Target, bacteriophage lambda head decoration protein D from Vibrio: MSIFSKRTEFKLASVVATNKLNQTRNIGIKSGVTGLKRGLVVIIKSTGIEPWDGTAAGKLAITIQALQEGHTSIPCLVTGGYLATQVSVGDAPINEAQKLALMASILFEGQ

Starting antibody Fv, numbered sequentially along each chain: VH: EVQLVQSGAEVKKPGESLKISCKGSGYTYTGLYMHWVRQAPGQRLEWMGSIFVYTGKPAYNQKFKDRFVFSLDTSVSTAYLQISSLKAEDTAVYYCARFRAFDHSYWGQGTTVTVSS VL: DIQMTQSPSSVSASVGDRVTITCSASQGIDSYVNWYQQKPGKAPKLLIYHASNLESGVPSRFSGSGSGTDFTLTISSLQPEDFATYYCQYVDGNFRTFGGGTKLEIK

Structure prediction before any mutation:
């Protein structure tokens, strides 16, 4: 039986808005990190990426797909536009203060 | 299937301490925080706070910043709620929960705590 | 701090009735308001997320609406299994604020 058919990921088609500044990169995942889903804000550390807690300072990125089994890196939007309705911070939709924080990482709400 | 299994009911006297466990199991993505919710008999649900599973950093509702401590043991996928200096008003059901940003929520079965002389 | 006020605190209704439960915020909020059903001795069950989206597996007789300060849960035709307590929940980042609950009882 495949548990993966349960709704553990976004149902939505895309996280990325159209923008000339869009850059994506595969980034290594910090050891022990699980549960990375599409549209999650992550923070880049020397040890790899981990989910962003909504307050820590540093370079932020947004996952553009869910972490696949056996993979140690994940594609992320590192600069450019994102669709706010597709983006989460922790266990909640991104809020206005967090959108402002993302701008320091050259990530901005698009349409 | 995501499951959160909590430790069993507790009967305690005022002044004692207790530690409720919440063991997570299941699949892929269950949320990034363990949340704790209290429900006193006949009362509303009260969000107590949460703990970030990747750093262990807790955040408390101001009402619950004293005597309540959240912690994790990631090696066994278990979160803990410790309550010290128990009072009669701590009598409640305590739930652990994992929330997703948009849909789904996953709740433990609840741990009934009774504090009486 | 945002307060969520539910009304009514209780309602008595018959199978087949249409019931509307409201949740009012103390000031304007975005629409990240969820609705939960809780039966005695059980953990809450998510019904509606983001004001109006039906959770998977929840019967279509449940619906939600609202924005700004006022949010509603509607049950279009009560069934025997719908007698429970209903809670709204406001979500702001990691913080969660529950309403006071509405107990739906059989008439």
């Amino acid at each position: 039986m495949s548990i993966f058919s349960k709704r553990t990921e976004f149902k939505l088609a895309s996280v990325v808005a159209t923008n000339k500044l869009n850059q994506t990169r595969n980034i290594g995942i910090k050891s022990g990190v699980t549960g990375l889903k599409r549209g999650l804000v992550v923070i880049i550390k020397s040890t790899g990426i981990e989910p962003w807690d909504g307050t820590a300072a540093g370079k932020l990125a947004i996952t553009i797909q869910a972490l696949q089994e056996g993979h140690t890196s994940i594609p992320c939007l590192v600069t450019g536009g994102y669709l706010a309705t597709q983006v989460s911070v922790g266990d909640a939709p991104i809020n206005e203060a967090q959108k402002l924080a993302l701008m320091a990482s050259i990530l901005f709400e698009g349409q | 299937e995501v499951q959160l299994v909590q430790s069993g009911a507790e009967v305690k006297k005022p002044g004692e301490s207790l530690k409720i466990s919440c063991k997570g199991s299941g699949y892929t993505y269950t949320g990034l925080y363990m949340h704790w919710v209290r429900q006193a008999p006949g009362q509303r649900l009260e969000w107590m706070g949460s703990i970030f599973v990747y750093t262990g950093k807790p955040a408390y509702n101001q009402k619950f910043k004293d005597r309540f401590v959240f912690s994790l043991d990631t090696s066994v996928s278990t979160a803990y709620l410790q309550i010290s200096s128990l009072k009669a008003e701590d009598t409640a059901v305590y739930y652990c929960a994992r929330f997703r940003a948009f849909d789904h929520s996953y709740w433990g079965q609840g741990t009934t705590v009774t504090v009486s002389s | 701090d945002i307060q969520m006020t539910q009304s009514p605190s209780s309602v008595s209704a018959s199978v087949g009735d249409r019931v509307t439960i409201t949740c009012s915020a103390s000031q304007g909020i975005d629409s990240y308001v969820n609705w939960y059903q809780q039966k005695p001795g059980k953990a809450p069950k998510l019904l509606i997320y983001h004001a109006s989206n039906l959770e998977s597996g929840v019967p279509s007789r449940f619906s939600g609406s609202g924005s700004g300060t006022d949010f509603t849960l509607t049950i279009s035709s009560l069934q025997p299994e719908d007698f429970a307590t209903y809670y709204c929940q406001y979500v702001d980042g990691n913080f969660r604020t529950f309403g006071g609950g509405t107990k739906l009882e059989i008439k």

All structures and binding outcomes here were predicted and scored by computation, not measured.

## Mutant 1

Heavy-chain F102Y with light-chain Y32V scored level with the starting design, which remained the reference. Both positions, in CDR-H3 and CDR-L1, still packed against target P93. The new tyrosine hydrogen-bonded to the backbone of target A84, T85 and V87, without net benefit to the pair.

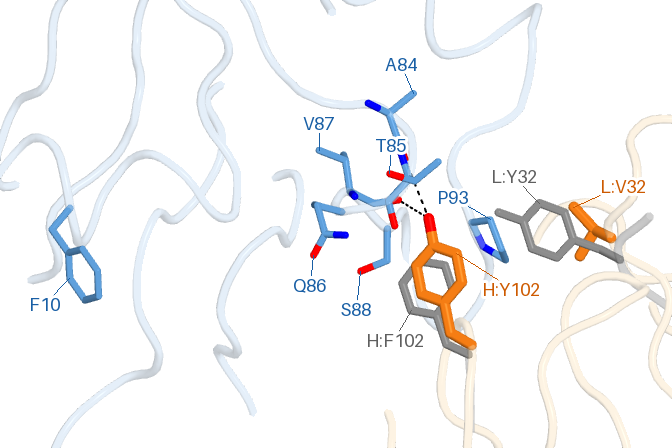
Heavy-chain F102Y and light-chain Y32V near target T85, V87 and P93, with old side chains gray, new ones orange and target residues blue. Here and below, any dashes link polar atoms that lie close in one sampled model; only those that persist from model to model count as bonds in the text.

## Mutant 2

Heavy-chain G56R/R100E with light-chain D92Y was far superior by the score and became the reference. In CDR-H3, R100 had only grazed target D91, whereas E100 formed a salt bridge with target K37. Light-chain Y92 replaced a hydrogen bond to target N95 with packing, and heavy-chain R56 made no lasting contact. Light-chain R96 gained a salt bridge to target D91, although two backbone hydrogen bonds to that aspartate disappeared. Better charge pairing plausibly helped, but no substitution was tested alone.

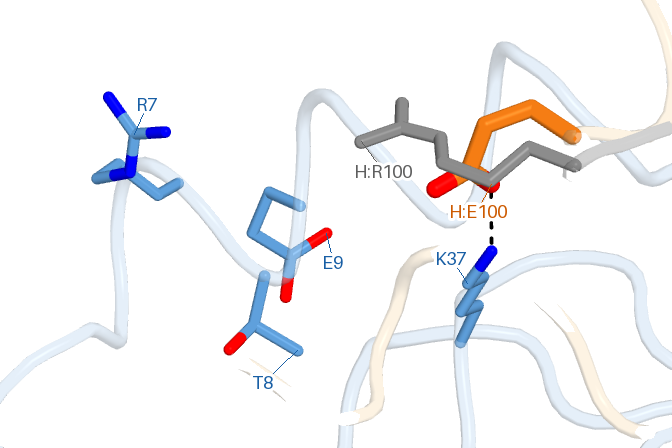
Heavy-chain R100E beside target K37.

## Mutant 3

Heavy-chain Y54N/F99Q with light-chain G93P proved far inferior. In CDR-H2, the smaller, polar N54 retained contact with target T34 and P51 but lost V33. Heavy-chain position 99 still skimmed target D91, while light-chain P93 packed against target V89 and A92. Lost hydrophobic packing or a stiffened CDR-L3 could have been responsible.

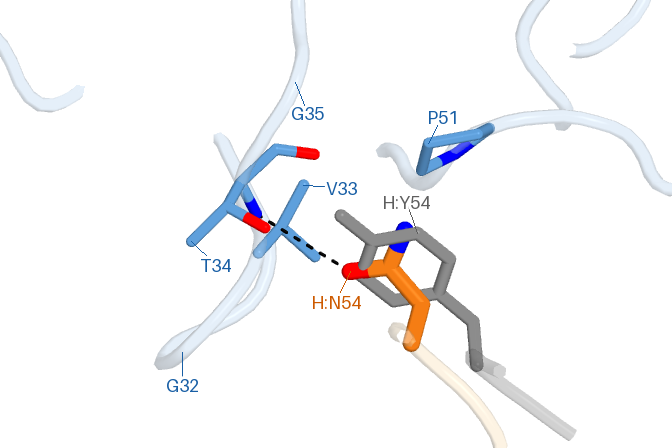
Heavy-chain Y54N near target V33, T34 and P51.

## Mutant 4

Heavy-chain Y29L with light-chain Y32F left the score essentially unchanged and was not retained. Neither residue at heavy-chain 29 held a steady contact, and light-chain F32 covered target P93 as tyrosine had, suggesting that the hydroxyl was dispensable here.

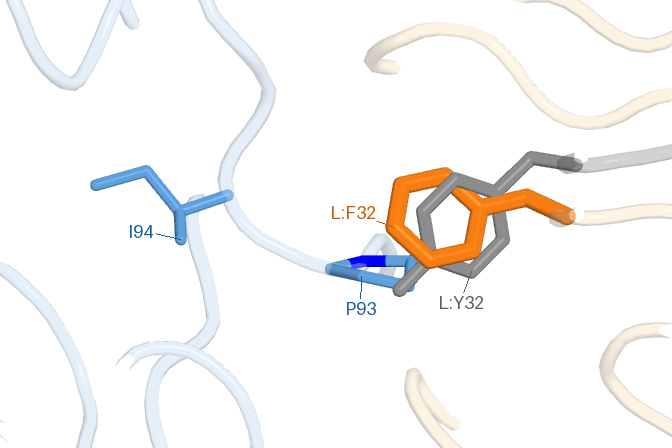
Light-chain Y32F beside target P93 and I94.

## Mutant 5

Heavy-chain T30E/A101F was far inferior to the reference, and no reliable complex was predicted. T30 had lacked stable contacts, but A101 had rested against target A92, where a phenyl ring may not have fitted.

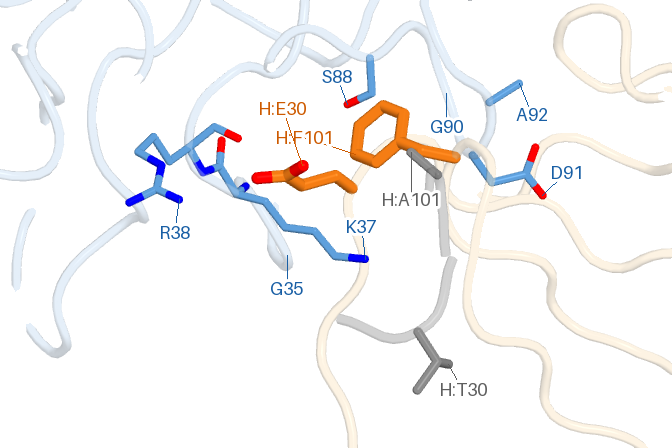
Heavy-chain T30E/A101F laid onto the reference pose, near target G35, D91 and A92.

## Mutant 6

By the score, heavy-chain Y29S/D103G was superior, and it became the reference. In CDR-H1, serine packed against target G35, which tyrosine had not held. Position 103 made no steady contact before or after, but glycine may have let CDR-H3 settle: heavy-chain A101 gained a backbone hydrogen bond to target D91 and packing on P93. The gain came despite loss of the salt bridge between heavy-chain E100 and target K37.

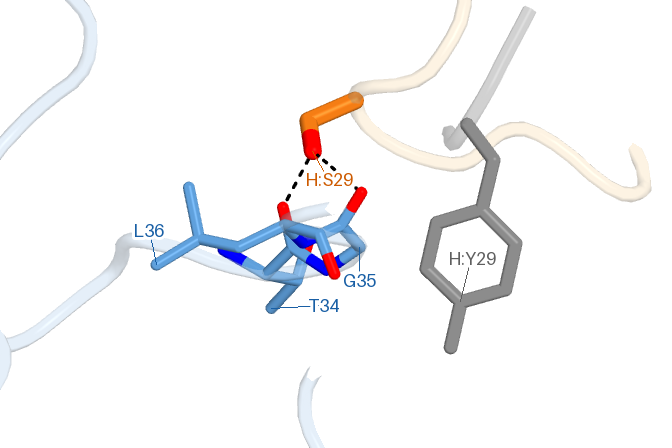
Heavy-chain Y29S near target G35, with the old binder laid onto the new pose.

## Mutant 7

Heavy-chain Y33N with light-chain N94D tied with the reference and was set aside. Heavy-chain Y33 had packed against target G90 and D91 and hydrogen-bonded to the D53 backbone; asparagine bonded to D91 instead. Light-chain D94 brought a negative charge near that same aspartate, possibly cancelling a benefit.

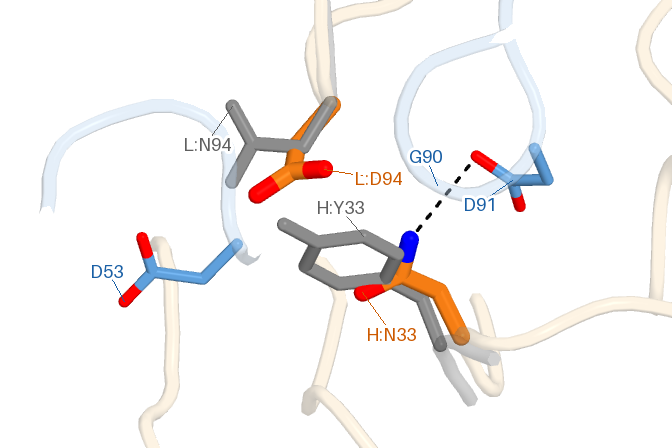
Heavy-chain Y33N and light-chain N94D near target D53, G90 and D91.

## Mutant 8

Heavy-chain S29Y/E100S scored as inferior. The restored tyrosine only brushed target G35, while S100, like the glutamate, scarcely reached target K37 and D91. The light chain also lost packing against target A92 and N95. Serine may have suited position 29 better, though removing the neighbouring charge at 100 could also have mattered.

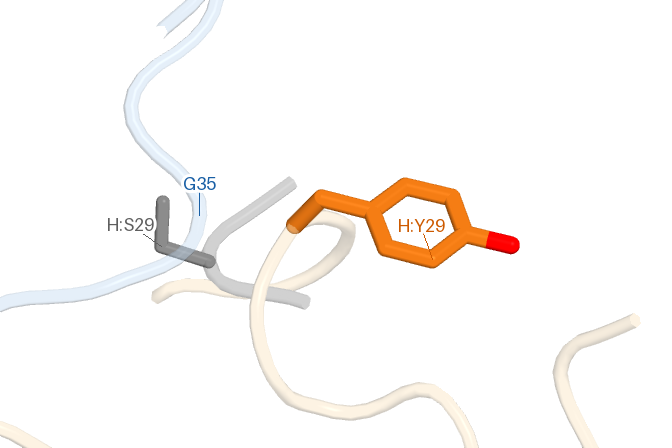
Heavy-chain S29Y near target G35, with the old binder laid onto the new pose.

## Mutant 9

Heavy-chain Y54G with light-chain G93L was inferior by the score. Glycine gave up the ring's packing against target V33 and P51, and light-chain L93 added no firm contact in return. Several other contacts loosened, suggesting that the ring had helped steady the interface.

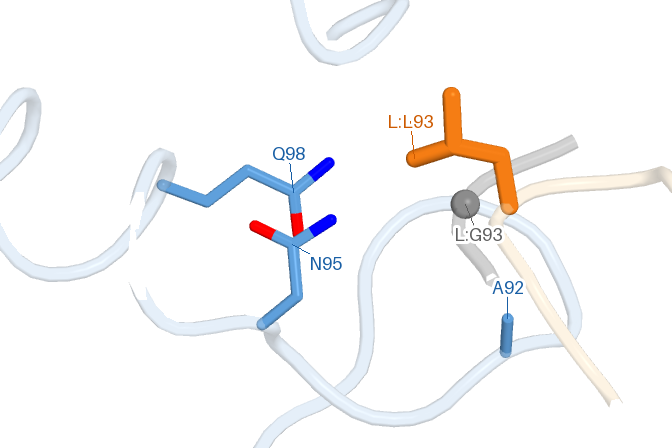
Light-chain G93L near target A92, N95 and Q98.

## Mutant 10

Heavy-chain Y54F/A101P was comparable to the reference, which stood. F54 preserved packing against target V33 and P51. P101, lacking an amide hydrogen, lost the backbone bond to target D91 but packed against S88, D91, A92 and P93, perhaps compensating.

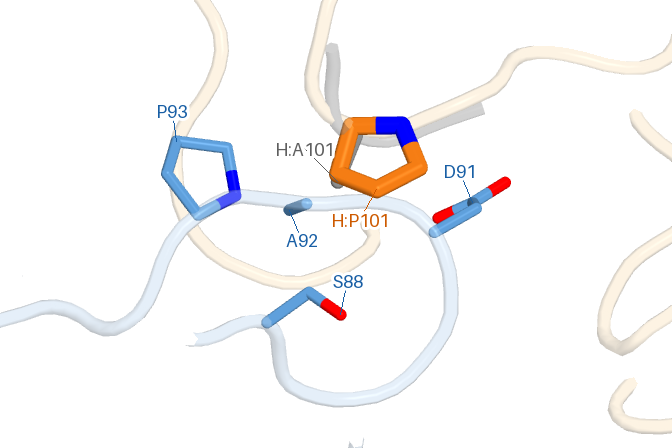
Heavy-chain A101P among target S88, D91, A92 and P93.

## Mutant 11

With heavy-chain F52I/Y54L/F102I, the score was far inferior. I52 no longer reached target P51 and D53, and L54 retained only V33. I102 kept target Q86 but lost T85, V87 and P93. Branched side chains apparently could not replace the broad faces of three aromatic rings.

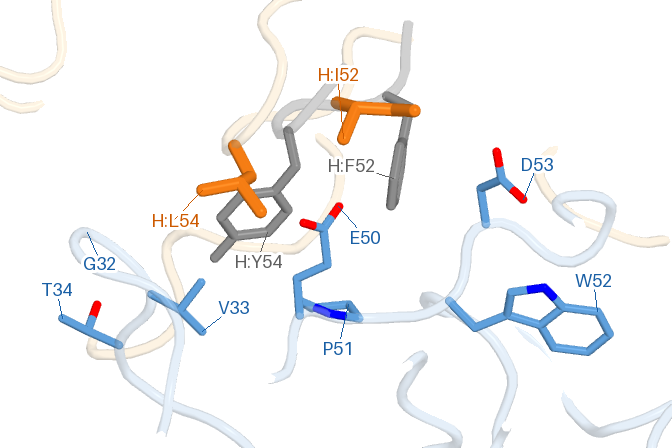
Heavy-chain F52I/Y54L near target V33, P51 and D53.

## Mutant 12

Heavy-chain Y33R/F52L/Y54M came out inferior. M54 maintained packing against target V33 and P51, but L52 lost its hold on P51 and D53. R33 packed against target D91 without forming a salt bridge and gave up the bond to D53. Opposite charges in proximity did not ensure a pairing.

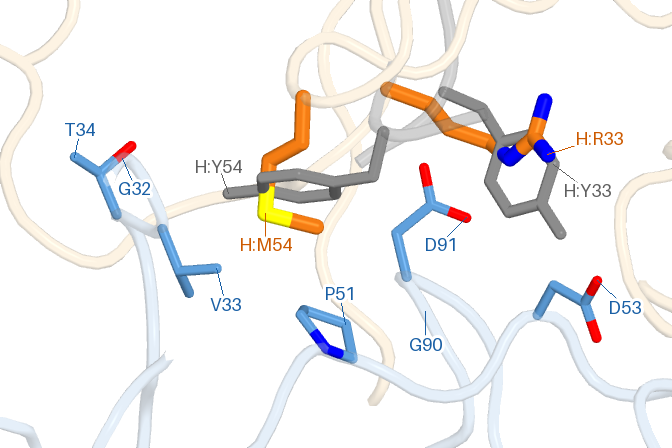
Heavy-chain Y33R and Y54M near target V33, P51, D53 and D91.

## Mutant 13

The score placed heavy-chain Y33E/F102I far below the reference. E33 made backbone hydrogen bonds with target D91 but set two carboxylates close together. Target D91 lost its hydrogen bond to heavy-chain H35 and its salt bridge to light-chain R96, while heavy-chain I102 merely grazed target T85. Repulsion and lost packing probably both contributed.

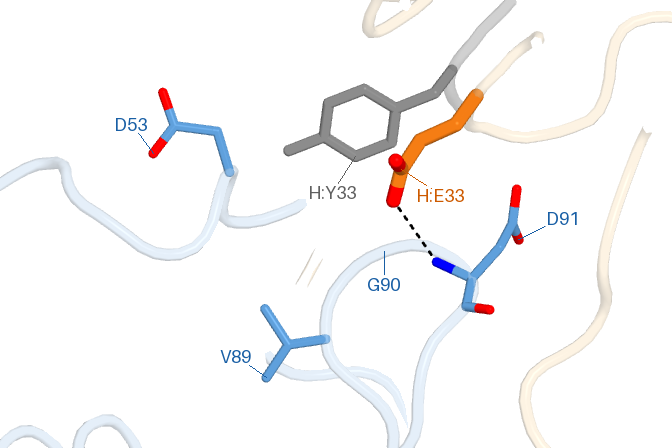
Heavy-chain Y33E beside target D91.

## Mutant 14

Heavy-chain T30E/F99E was also far inferior and yielded no trustworthy pose. T30 had lightly touched target G35, and F99 target D91, so E99 may have been repelled by that aspartate. T30E, shared with mutant 5, was also suspect.

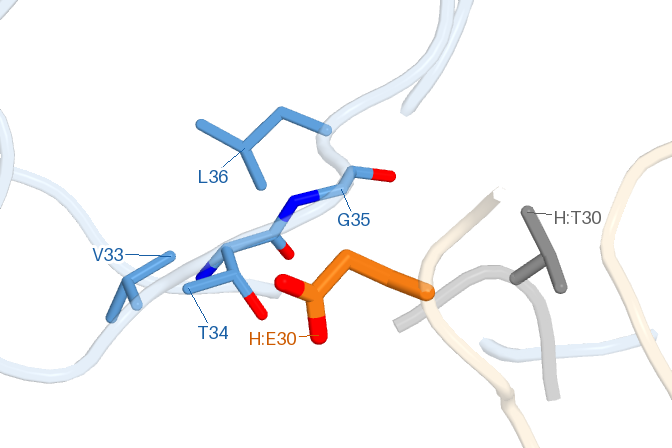
Heavy-chain T30E laid onto the reference pose, near target T34 and G35.

## Mutant 15

Heavy-chain F52R/A101L/F102T scored as far inferior, with its placement left uncertain. It removed the rings facing target P51 and P93 and added bulk beside target A92, any of which might have disrupted the fit.

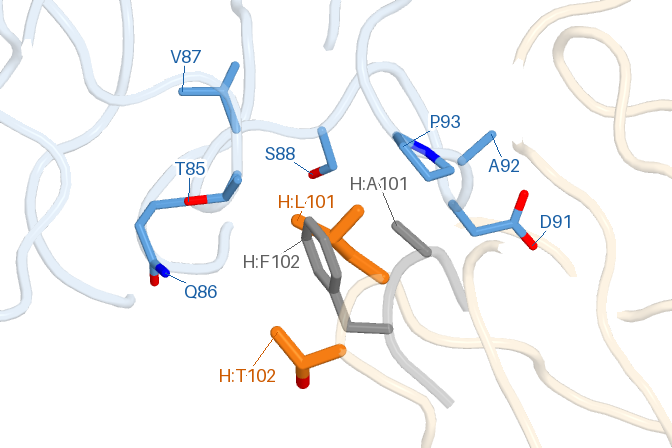
Heavy-chain A101L/F102T near target V87, A92 and P93.

## Mutant 16

Heavy-chain L32G/Y33N was superior by the score and became the reference. Glycine surrendered packing against target L40, P51 and G90, while N33 exchanged the D53 contact for side-chain and backbone hydrogen bonds to target D91. Heavy-chain T28 and T30 gained hydrogen bonds to target T34, suggesting that smaller residues let CDR-H1 lie closer. Since Y33N had accompanied a different substitution in mutant 7, its own share remained unknown.

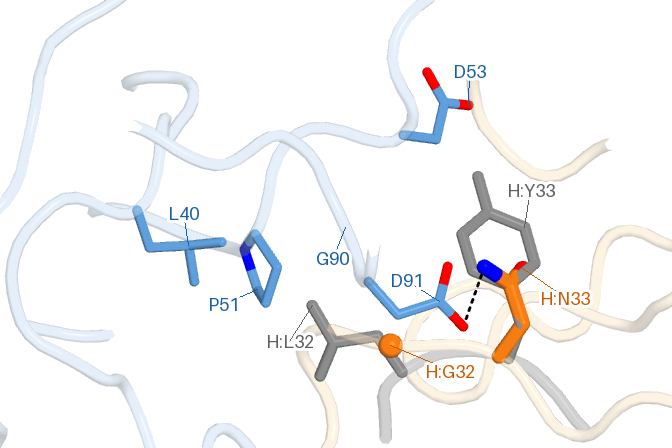
Heavy-chain L32G/Y33N near target L40, P51, D53 and D91.

## Mutant 17

Heavy-chain T30D with light-chain R96K was far inferior by the score. D30 lost both of threonine's hydrogen bonds to target T34, and neighbouring heavy-chain T28 and S29 released target T34 and G35. Light-chain K96 kept the salt bridge to target D91 but not arginine's additional backbone bond. Matching the charge apparently did not preserve this network.

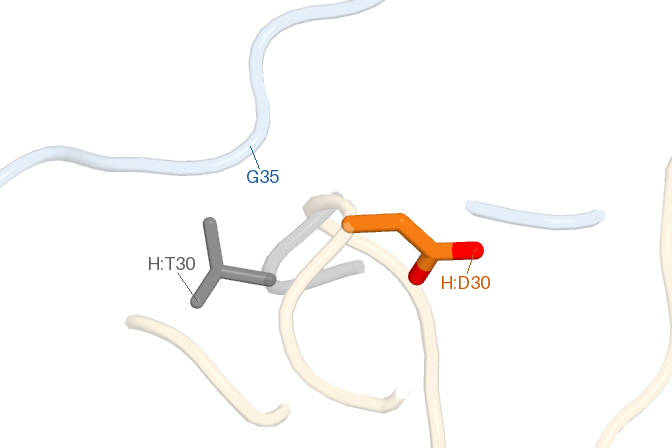
Heavy-chain T30D near target G35, with the old binder laid onto the new pose.

## Mutant 18

Heavy-chain F52D with light-chain Y32F proved far inferior, and the predicted pose changed. Heavy-chain D52 left target P51, W52 and D53 for a salt bridge with R25. Light-chain F32 moved from target P93 and I94 to Q65. Because Y32F had been tolerated in mutant 4, F52D was the likelier cause, although the tyrosine had since acquired a hydrogen bond to target I94.

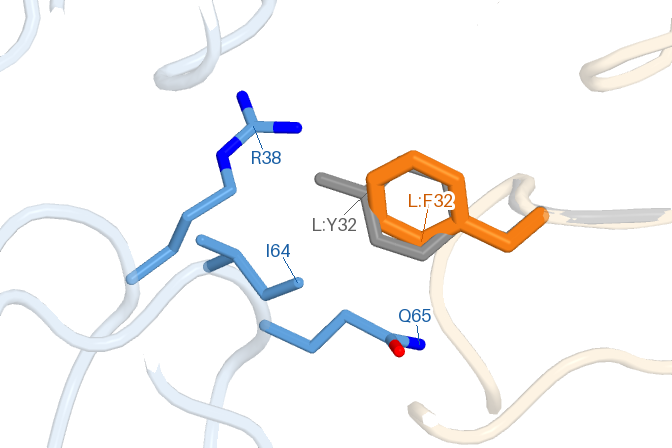
Light-chain Y32F near target Q65, with the old binder laid onto the new pose.

## The resulting design

Mutant 16 was the best overall, far superior to the start by the score and with a confidently predicted interface. It carried heavy-chain Y29S/L32G/Y33N/G56R/R100E/D103G and light-chain D92Y.

Final sequence: VH: EVQLVQSGAEVKKPGESLKISCKGSGYTSTGGNMHWVRQAPGQRLEWMGSIFVYTRKPAYNQKFKDRFVFSLDTSVSTAYLQISSLKAEDTAVYYCARFEAFGHSYWGQGTTVTVSS VL: DIQMTQSPSSVSASVGDRVTITCSASQGIDSYVNWYQQKPGKAPKLLIYHASNLESGVPSRFSGSGSGTDFTLTISSLQPEDFATYYCQYVYGNFRTFGGGTKLEIK

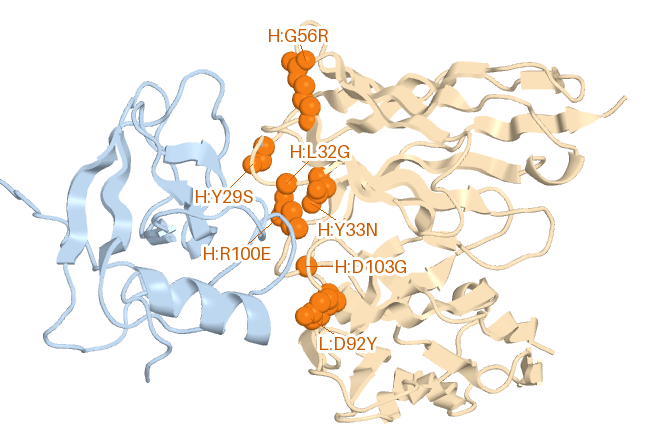
The final complex, with the target pale blue, the binder pale orange and side chains that differ from the start as orange spheres.

The predictions favored surrounding target D91 with hydrogen-bond donors and a positive charge, supplied by heavy-chain N33 and H35 and light-chain R96. They favored a compact CDR-H1, with heavy-chain T28, S29 and T30 bonding to target T34 and G35, and glycine at 32. Heavy-chain E100 paired with target K37, though not in every model.

Aromatic rings were preferred at heavy-chain 52 and 54, around target P51, and at heavy-chain 102, against target T85 to V87 and P93. Light-chain Y32 also covered target P93, and light-chain Y92 met target N95. Beside target A92, heavy-chain 101 accommodated alanine or proline.

The predictions disfavored mutants with non-aromatic residues at heavy-chain 52, 54 or 102, bulk at 101, or acids at 30, 33 or 99. Because substitutions always came in groups, these preferences remained inferences.